Improving a minibinder against a Paracoccaceae lipocalin-family protein

A tryptophan, its broad two-ring side chain set on a helix near two acidic residues, is the most distinctive feature of the site considered here. The target is a lipocalin/cytosolic fatty-acid binding domain-containing protein from Paracoccaceae, and the binder is a 65-residue design with two helices. All structures and binding outcomes below come from computation, not measurement.

Target: MRGMSLIAVAALAACQSGPAARQDSVPLRNPTAVVASRTGSDVAQLRGDWRIAEAAGVPVGLGVIVRDDRITLGNAVYHAIGDGRYSHDGKQLWLHWVDVGYRTAALGDPAGRMVFVMNRGGALAPDRRSAAHEILDWYGYDLTRLRRATE

Starting binder: QSEREEILREYRELRKRMREIRRERKALAKRGEVDPALQRVMEALGEEYHALEQILGVNGAEVDQ

Here is the predicted structure of the unmutated complex.
Amino acid sequence: MRGMSLIAVAALAACQSGPAARQDSVPLRNPTAVVASRTGSDVAQLRGDWRIAEAAGVPVGLGVIVRDDRITLGNAVYHAIGDGRYSHDGKQLWLHWVDVGYRTAALGDPAGRMVFVMNRGGALAPDRRSAAHEILDWYGYDLTRLRRATE
Amino acid sequence: QSEREEILREYRELRKRMREIRRERKALAKRGEVDPALQRVMEALGEEYHALEQILGVNGAEVDQ
């Protein structure tokens, strides 16, 4: 009984850590946590120019350009694969949350390579920040590693 | 505005249930266990959370008061 399914699950989680290649390659997301993308978002309202306000694994302050079929993050172009998910060179970026006014959104790589909160139309409001954090935490992202623009 | 108050109650109950489910997942994780049924429940609750935020036009922090 002891060596059955749970050790195999732990081995899969350890494989997701990819630890040998990088010292800070501890994943930004708990690989055993459930994760899903935001499927009901309105792509037309998401479209436009954003700035990363908080992040791990990607620079704070980076511009993010959202179009119907892609998200451009610096020099990387993530192409839409449906359901709020985007792909670039075998890496994925998922929309996890967007506020009802489409001024703040939370995105991440489920493999734990990056996670960020992007914003537009002024400063990142505390209520939208808290809501974004709650959902990212629900999906297992390590929020203690997020950095803010002025911190 | 009885309908809005009912939806607010549902939203608060949903968030309470989400916290309970997160605790259950943590307990399973401490034992090295994963429950696929629990994972399906968590996925469904996340979707319901997004839907209720949309209907209410509020963010979670605003209703914790």

Each variant makes one or two changes to the binder and is compared with the current lead, the best design up to that point. The first lead is the starting binder, which the model cannot place on the target with confidence.

Variant 1. R22K swaps one positive side chain for another in helix 1, where R22 has no reliable contacts to compare. The binder bearing R22K is predicted to perform like the current lead, and the change is not kept. K22 rests against target D137 and W138 and forms a salt bridge with D137. Since arginine carries the same charge, the swap probably adds little.

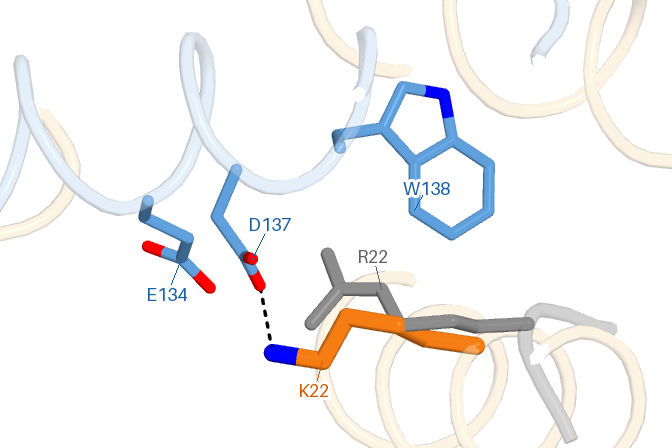
R22K near target E134, D137 and W138, with the old side chain in gray, the new one in orange and target residues in blue. Only one of the repeated predictions is pictured each time, with dashes for its possible hydrogen bonds; the text follows the consensus of the predictions, so the two can differ.

Variant 2. M42F replaces a flexible methionine in helix 2, whose contacts are likewise unknown, with a rigid aromatic ring. With this change, affinity for the target will probably decrease, so it is dropped. The binder's placement remains uncertain, leaving no contacts to explain the loss.

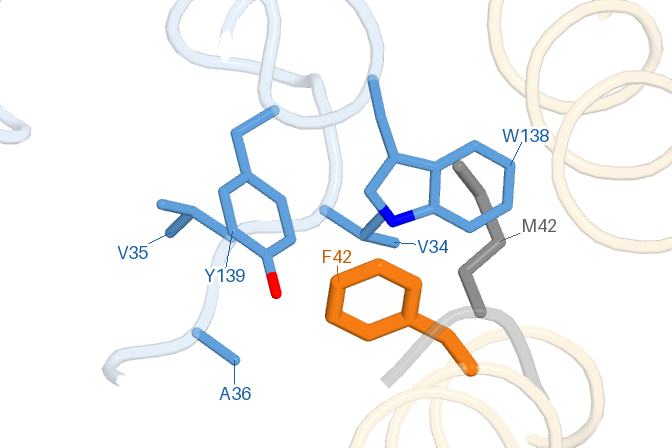
M42F near target V34, V35, A36, W138 and Y139.

Variant 3. A29D adds a negative charge in helix 1, at an alanine with no established partner. After A29D, the binder is expected to hold the target far more tightly than the current lead does, and it becomes the new lead. The model now settles on a pose, although D29 only grazes target N30. So slight a contact does not explain so large a gain.

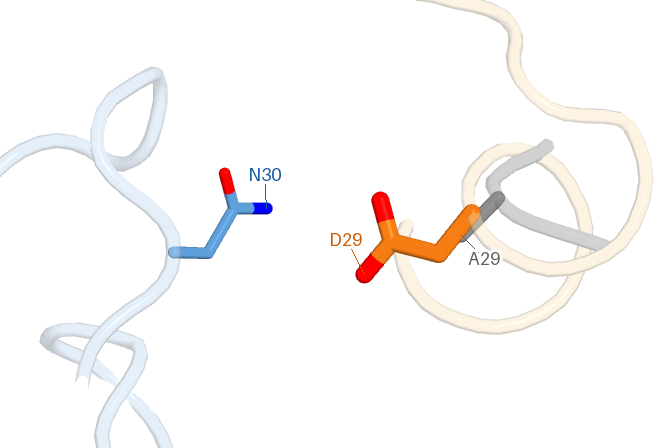
A29D near target N30, with the old binder laid onto the new pose.

Variant 4. R15L and V34H are made together. Binder R15, in helix 1, forms a salt bridge with target E134, and binder V34, in a loop, leans on target T32. Predicted binding shows a loss relative to the current lead, and both changes are discarded. L15 finds no lasting partner and H34 only brushes T32. Binder R19 picks up a salt bridge with target E134 and binder Q39 meets target V34, but these apparently do not compensate. Either change could be responsible.

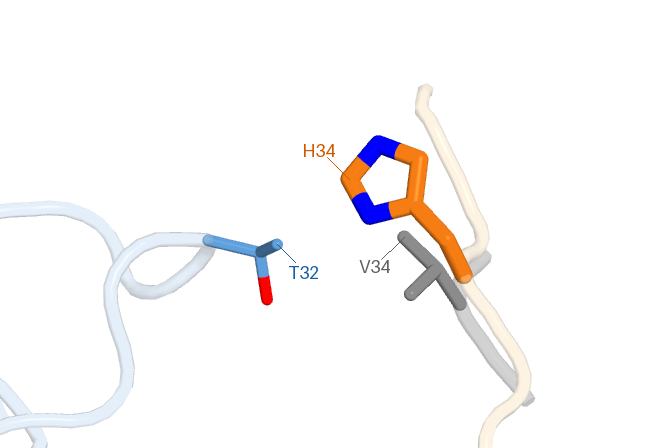
V34H beside target T32.

Variant 5. A61S adds a hydroxyl group in the binder's tail, where A61 lies against target D127. Set against the current lead, this variant is modelled as an equivalent binder and is not adopted. S61 keeps the contact and adds a hydrogen bond to the D127 backbone. Such a bond may gain little in a loop, where water can serve equally well.

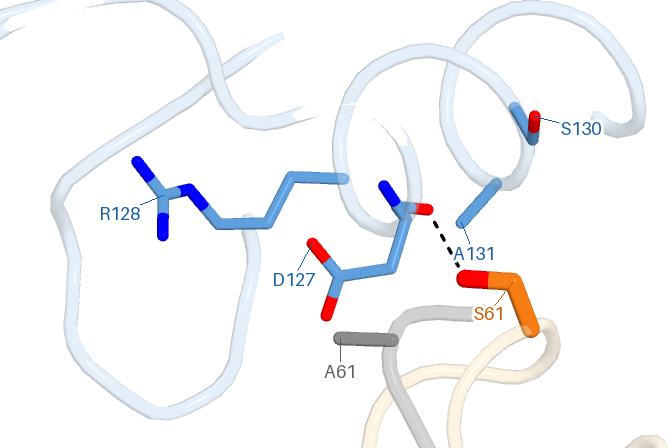
A61S near target D127, R128, S130 and A131, with the old binder laid onto the new pose.

Variant 6. M18I and E43K alter both helices. M18 sits against target W138, and E43 against target V34. Frankly, the prediction looks like a large step backward, and the pair is rejected. The model no longer finds a dependable pose. Branched isoleucine may fit the tryptophan poorly, or the charge reversal at 43 may be at fault; this variant cannot separate the two.

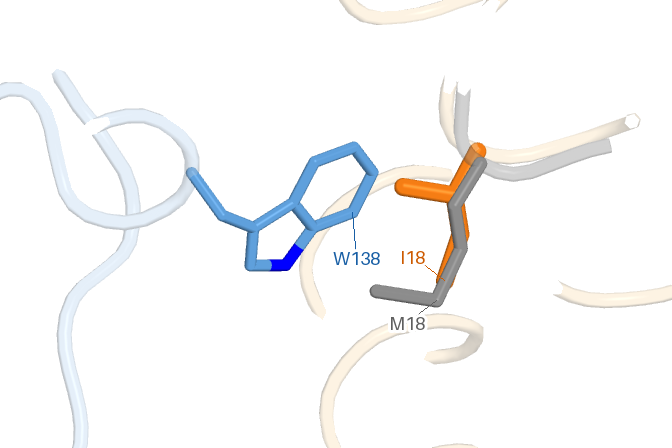
M18I beside target W138.

Variant 7. R25W comes with Q54D. In helix 1, R25 forms a salt bridge with target D137 and hydrogen-bonds to its backbone; in helix 2, Q54 hydrogen-bonds to the backbone of target G40. The binder bearing both is predicted to outperform the current lead and takes its place. W25 covers target T32 and A33, while D54 pairs with target R38. Binder R22 takes over the D137 backbone bond, binder D29 bonds to T32, and binder R19 pairs with target E134, although binder I21 and the M42 backbone lose contacts with target W138. A broad ring on a small-residue loop and a new charge pair are both plausible contributors.

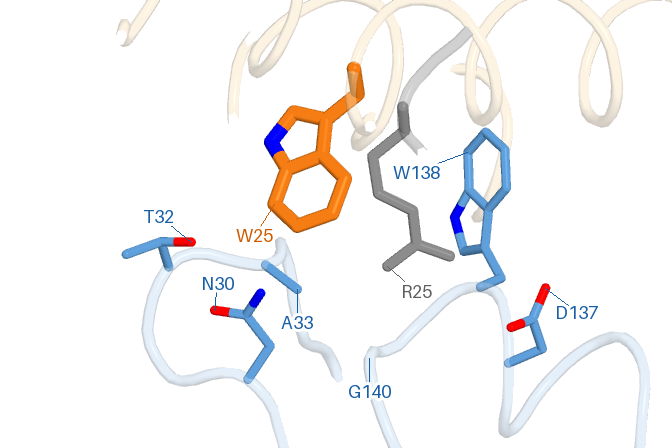
R25W near target N30, T32, A33, D137, W138 and G140.

Variant 8. E53R reverses a charge in helix 2, where E53 hydrogen-bonds to target W97. Affinity will probably stay put, and the lead is unchanged. R53 lies against W97 and bonds to the backbone of target V98, but it also approaches the like charge of target R38, and binder H50 loses its bond to the target H96 backbone. These effects may cancel.

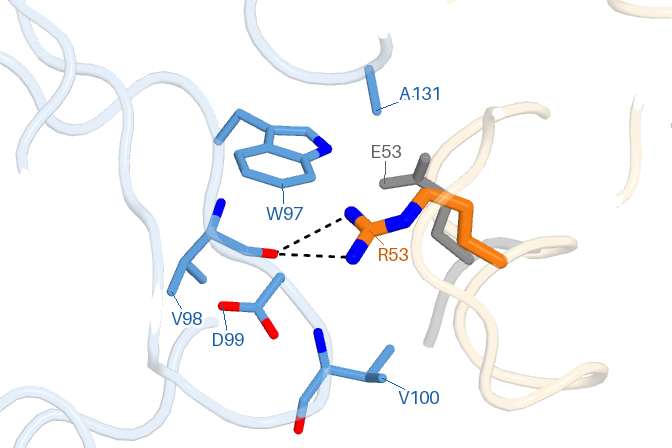
E53R near target W97, V98, D99, V100 and A131.

Variant 9. W25E and M42V shrink two side chains. W25 covers target T32 and A33, and M42 touches target V34 and W138. After these changes, the binder is expected to hold on more loosely than the current lead does, and neither is kept. V42 retains both partners, whereas E25 leaves the loop and only skims W138. Binder D29 loses its bond to T32, though binder I21 reaches W138 and binder V34 reaches T32. Losing the ring is a likely cause, but a cost from M42V cannot be excluded.

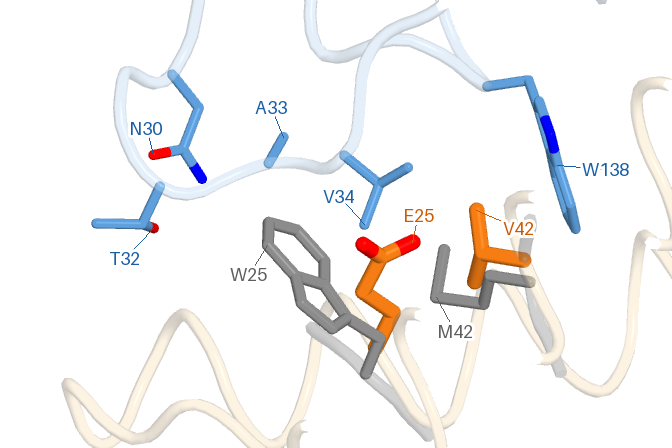
M42V and W25E near target N30, T32, A33, V34 and W138.

Variant 10. V58P places proline just beyond helix 2, where V58 makes only glancing contact with target V100. The computed result is a large loss of binding relative to the current lead, so valine stays. P58 has no persistent target contact. The lost contact seems too small to account for this; proline's restricted backbone may instead misdirect the tail.

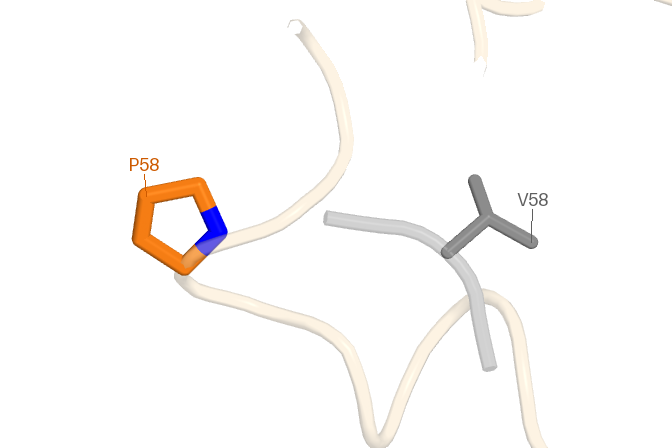
V58P with the old binder laid onto the new pose and no target residue close enough to be drawn.

Variant 11. G46P places proline within helix 2, where G46 scarcely reaches target W138. Set against the current lead, this variant is a stronger binder in the model and is carried forward. P46 nestles against target W138 and Y139. Binder I21 and the M42 backbone regain W138, and binder H50 trades hydrogen bonds to target H96 and Y139 for packing on target W97; the salt bridge from binder R19 disappears. Proline usually strains a helix, but here its compact ring probably fills space that glycine leaves empty.

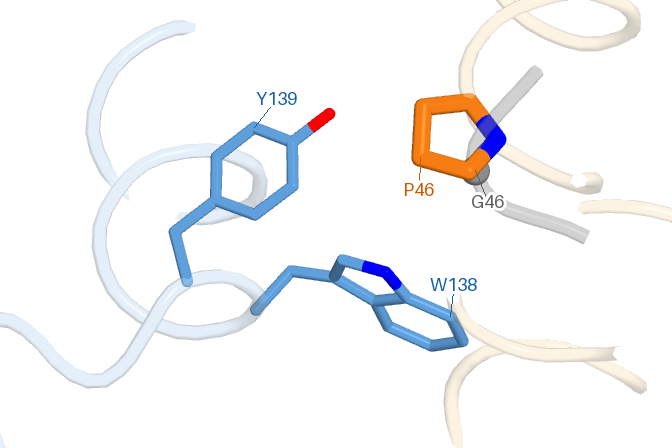
G46P beside target W138 and Y139.

Variant 12. W25F and E53L are tested together. In the lead, W25 rests on target A33 and E53 hydrogen-bonds to target W97. The modelled binding looks like a major setback, and both are dropped. F25 still covers target T32 and A33, while L53 loses the hydrogen bond and only brushes target W97 and V100. Leucine may suit this partly polar spot poorly, though the smaller ring at 25 could also contribute.

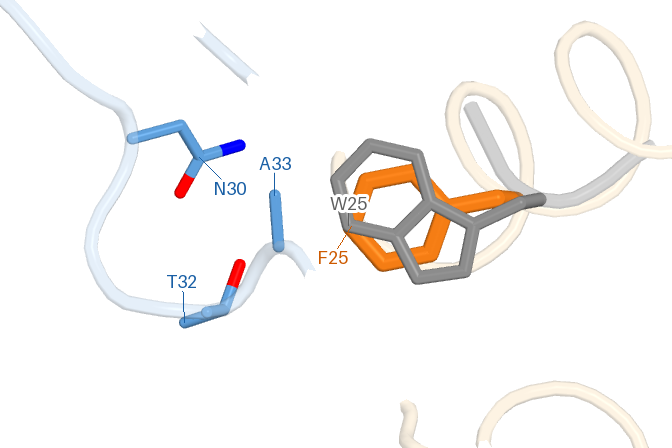
W25F near target N30, T32 and A33.

Variant 13. R15Y and M18R change neighbors on helix 1. R15 pairs with target E134, and M18 lies on target W138. The binder bearing both is predicted to fall far short of the current lead, which stands. Y15 hardly reaches E134; R18 takes over the salt bridge and still touches W138, while binder E53 loses its bond to target W97. A charge may be unwelcome in methionine's nonpolar place, but the two changes are not separated.

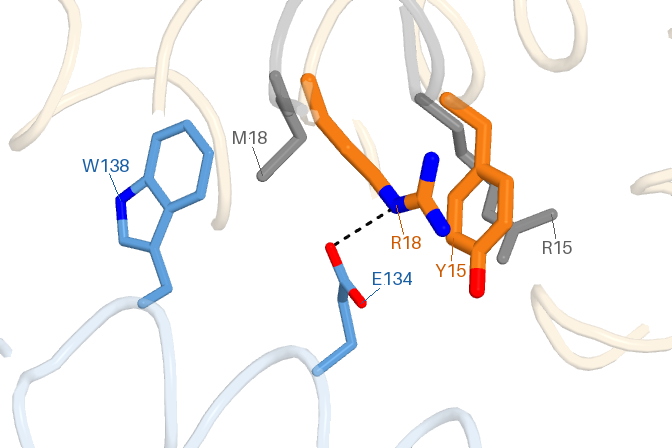
M18R and R15Y near target E134 and W138.

Variant 14. L45F enlarges a helix 2 leucine that presses on target W138. With phenylalanine here, affinity will probably decrease sharply, so the change is rejected. F45 still touches W138, and binder R19 gains a salt bridge with target E134. The contacts do not reveal the problem; the larger ring may crowd the other side chains around the tryptophan.

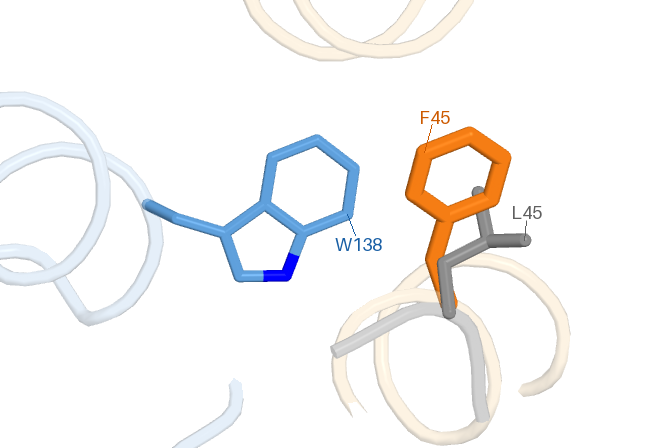
L45F beside target W138.

Variant 15. R9A is combined with E53R. R9, in helix 1, has no regular target partner, and E53 hydrogen-bonds to target W97. After both changes, the binder is expected to hold on more tightly than the current lead does, and it becomes the lead. A9 also stays clear of the target. R53 now forms a salt bridge with target D127 and lies against target A131, which binder Y49 also reaches. In the tail, the D64 backbone bonds to D127 as A61 and E62 stop packing on it. The new charge pair is an attractive explanation, but E53R alone was neutral before G46P, so R9A or the altered background may matter.

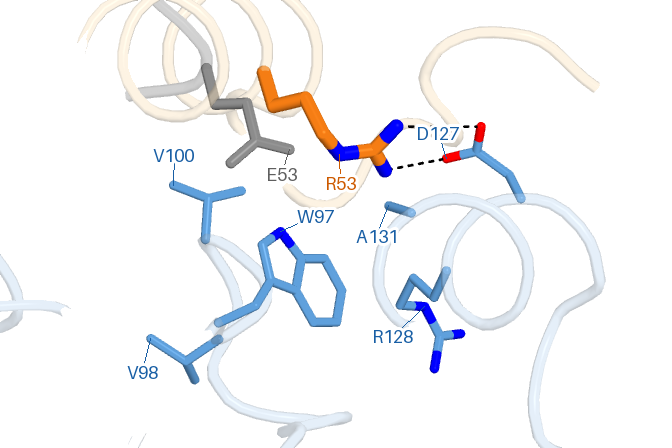
E53R near target W97, V98, V100, D127, R128 and A131.

Variant 16. Q39N shortens a helix 2 side chain that lightly touches target V34. Predicted binding is on a par with the current lead, and the change is left out. N39 sits more fully against V34, but this peripheral contact seems to count for little.

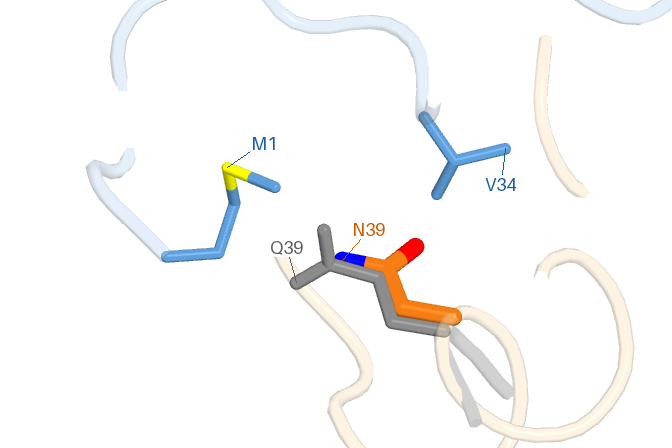
Q39N near target M1 and V34.

Variant 17. Q1M is paired with R22K. Q1, at the binder's start, has no stable target contact; R22 touches target D137 and W138, forming a salt bridge and a backbone hydrogen bond with D137. Set against the current lead, this variant is computed to bind equivalently and is not kept. Binder M1 remains uninvolved, and K22 preserves both polar interactions and the W138 contact. As in variant 1, either positive side chain appears to serve.

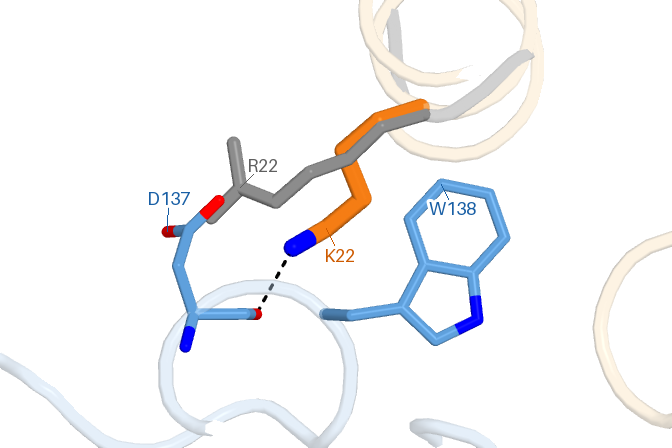
R22K beside target D137 and W138.

Variant 18. W25R restores the original arginine in place of the ring covering target T32 and A33. The prediction looks like a step backward, so tryptophan stays. R25 returns to target D137 and the pose shifts. Binder R22 loses its D137 backbone bond, and binder D29 loses its bonds to target N30 and T32. New contacts from binder Q39 to T32, and from binder Y49 and R53 to target W97, seem not to make up for this. The single change supports a role for W25 itself, probably in seating helix 1 on the loop.

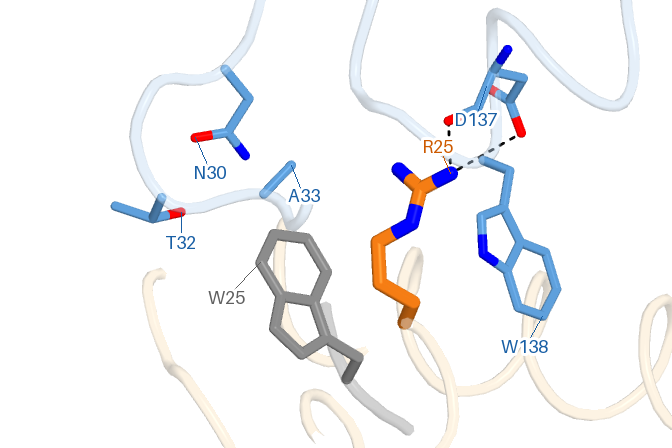
W25R near target N30, T32, A33, D137 and W138.

Variant 19. E43A trims a helix 2 glutamate that lies against target V34. The binder bearing E43A is predicted to match the current lead, which is retained. A43 only just reaches V34, suggesting that neither the contact nor the negative charge is essential.

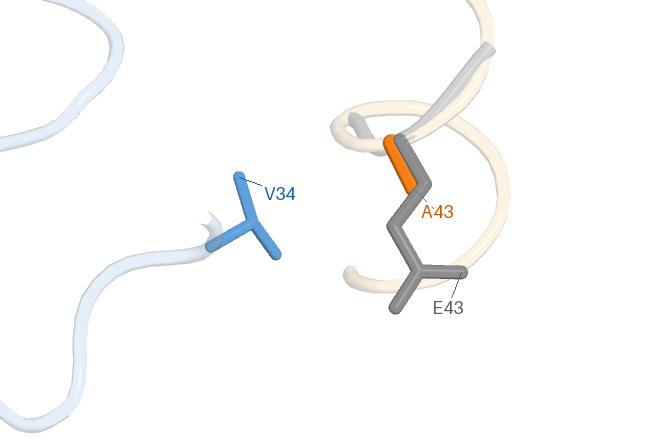
E43A beside target V34.

The best design overall is variant 15, carrying R9A, R25W, A29D, G46P, E53R and Q54D. It is predicted to bind far better than the starting binder, with a confidently modelled interface.

Final binder: QSEREEILAEYRELRKRMREIRREWKALDKRGEVDPALQRVMEALPEEYHALRDILGVNGAEVDQ

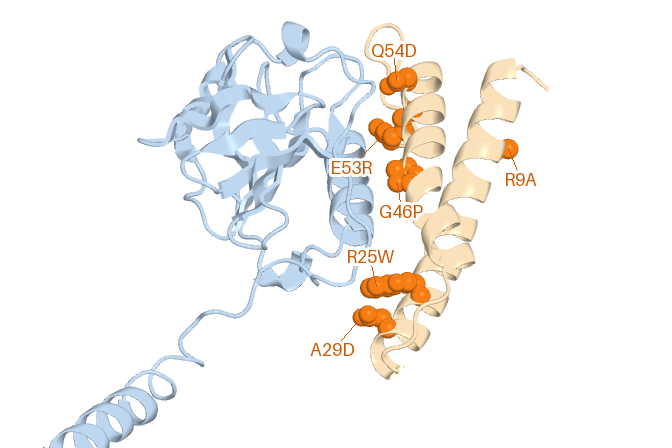
The final complex, with the target in pale blue, the binder in pale orange and side chains that differ from the start as orange spheres.

The predictions favor a close-fitting, nonpolar surround for target W138, supplied by binder M18, I21, M42, L45 and P46, with P46 also meeting target Y139. On the neighboring target loop, they favor tryptophan at binder position 25 over T32 and A33, and aspartate at 29 bonding to N30 and T32.

Around this core, the favored design matches charges: binder R15 with target E134, arginine or lysine at binder 22 with target D137, binder R53 with target D127, and binder D54 with target R38. Binder Y49 and H50 cover the surface around target I135, and the tail reaches target R103, D127 and R128, although not all these contacts are tested individually. Binder positions 1, 39, 43 and 61 tolerate the conservative or neutral side chains tried there.

The predictions argue against phenylalanine at binder 42 or 45, proline at 58 and arginine at 25. Replacing R15 or M18, or putting leucine at 53, also appears risky, though that evidence comes only from paired changes.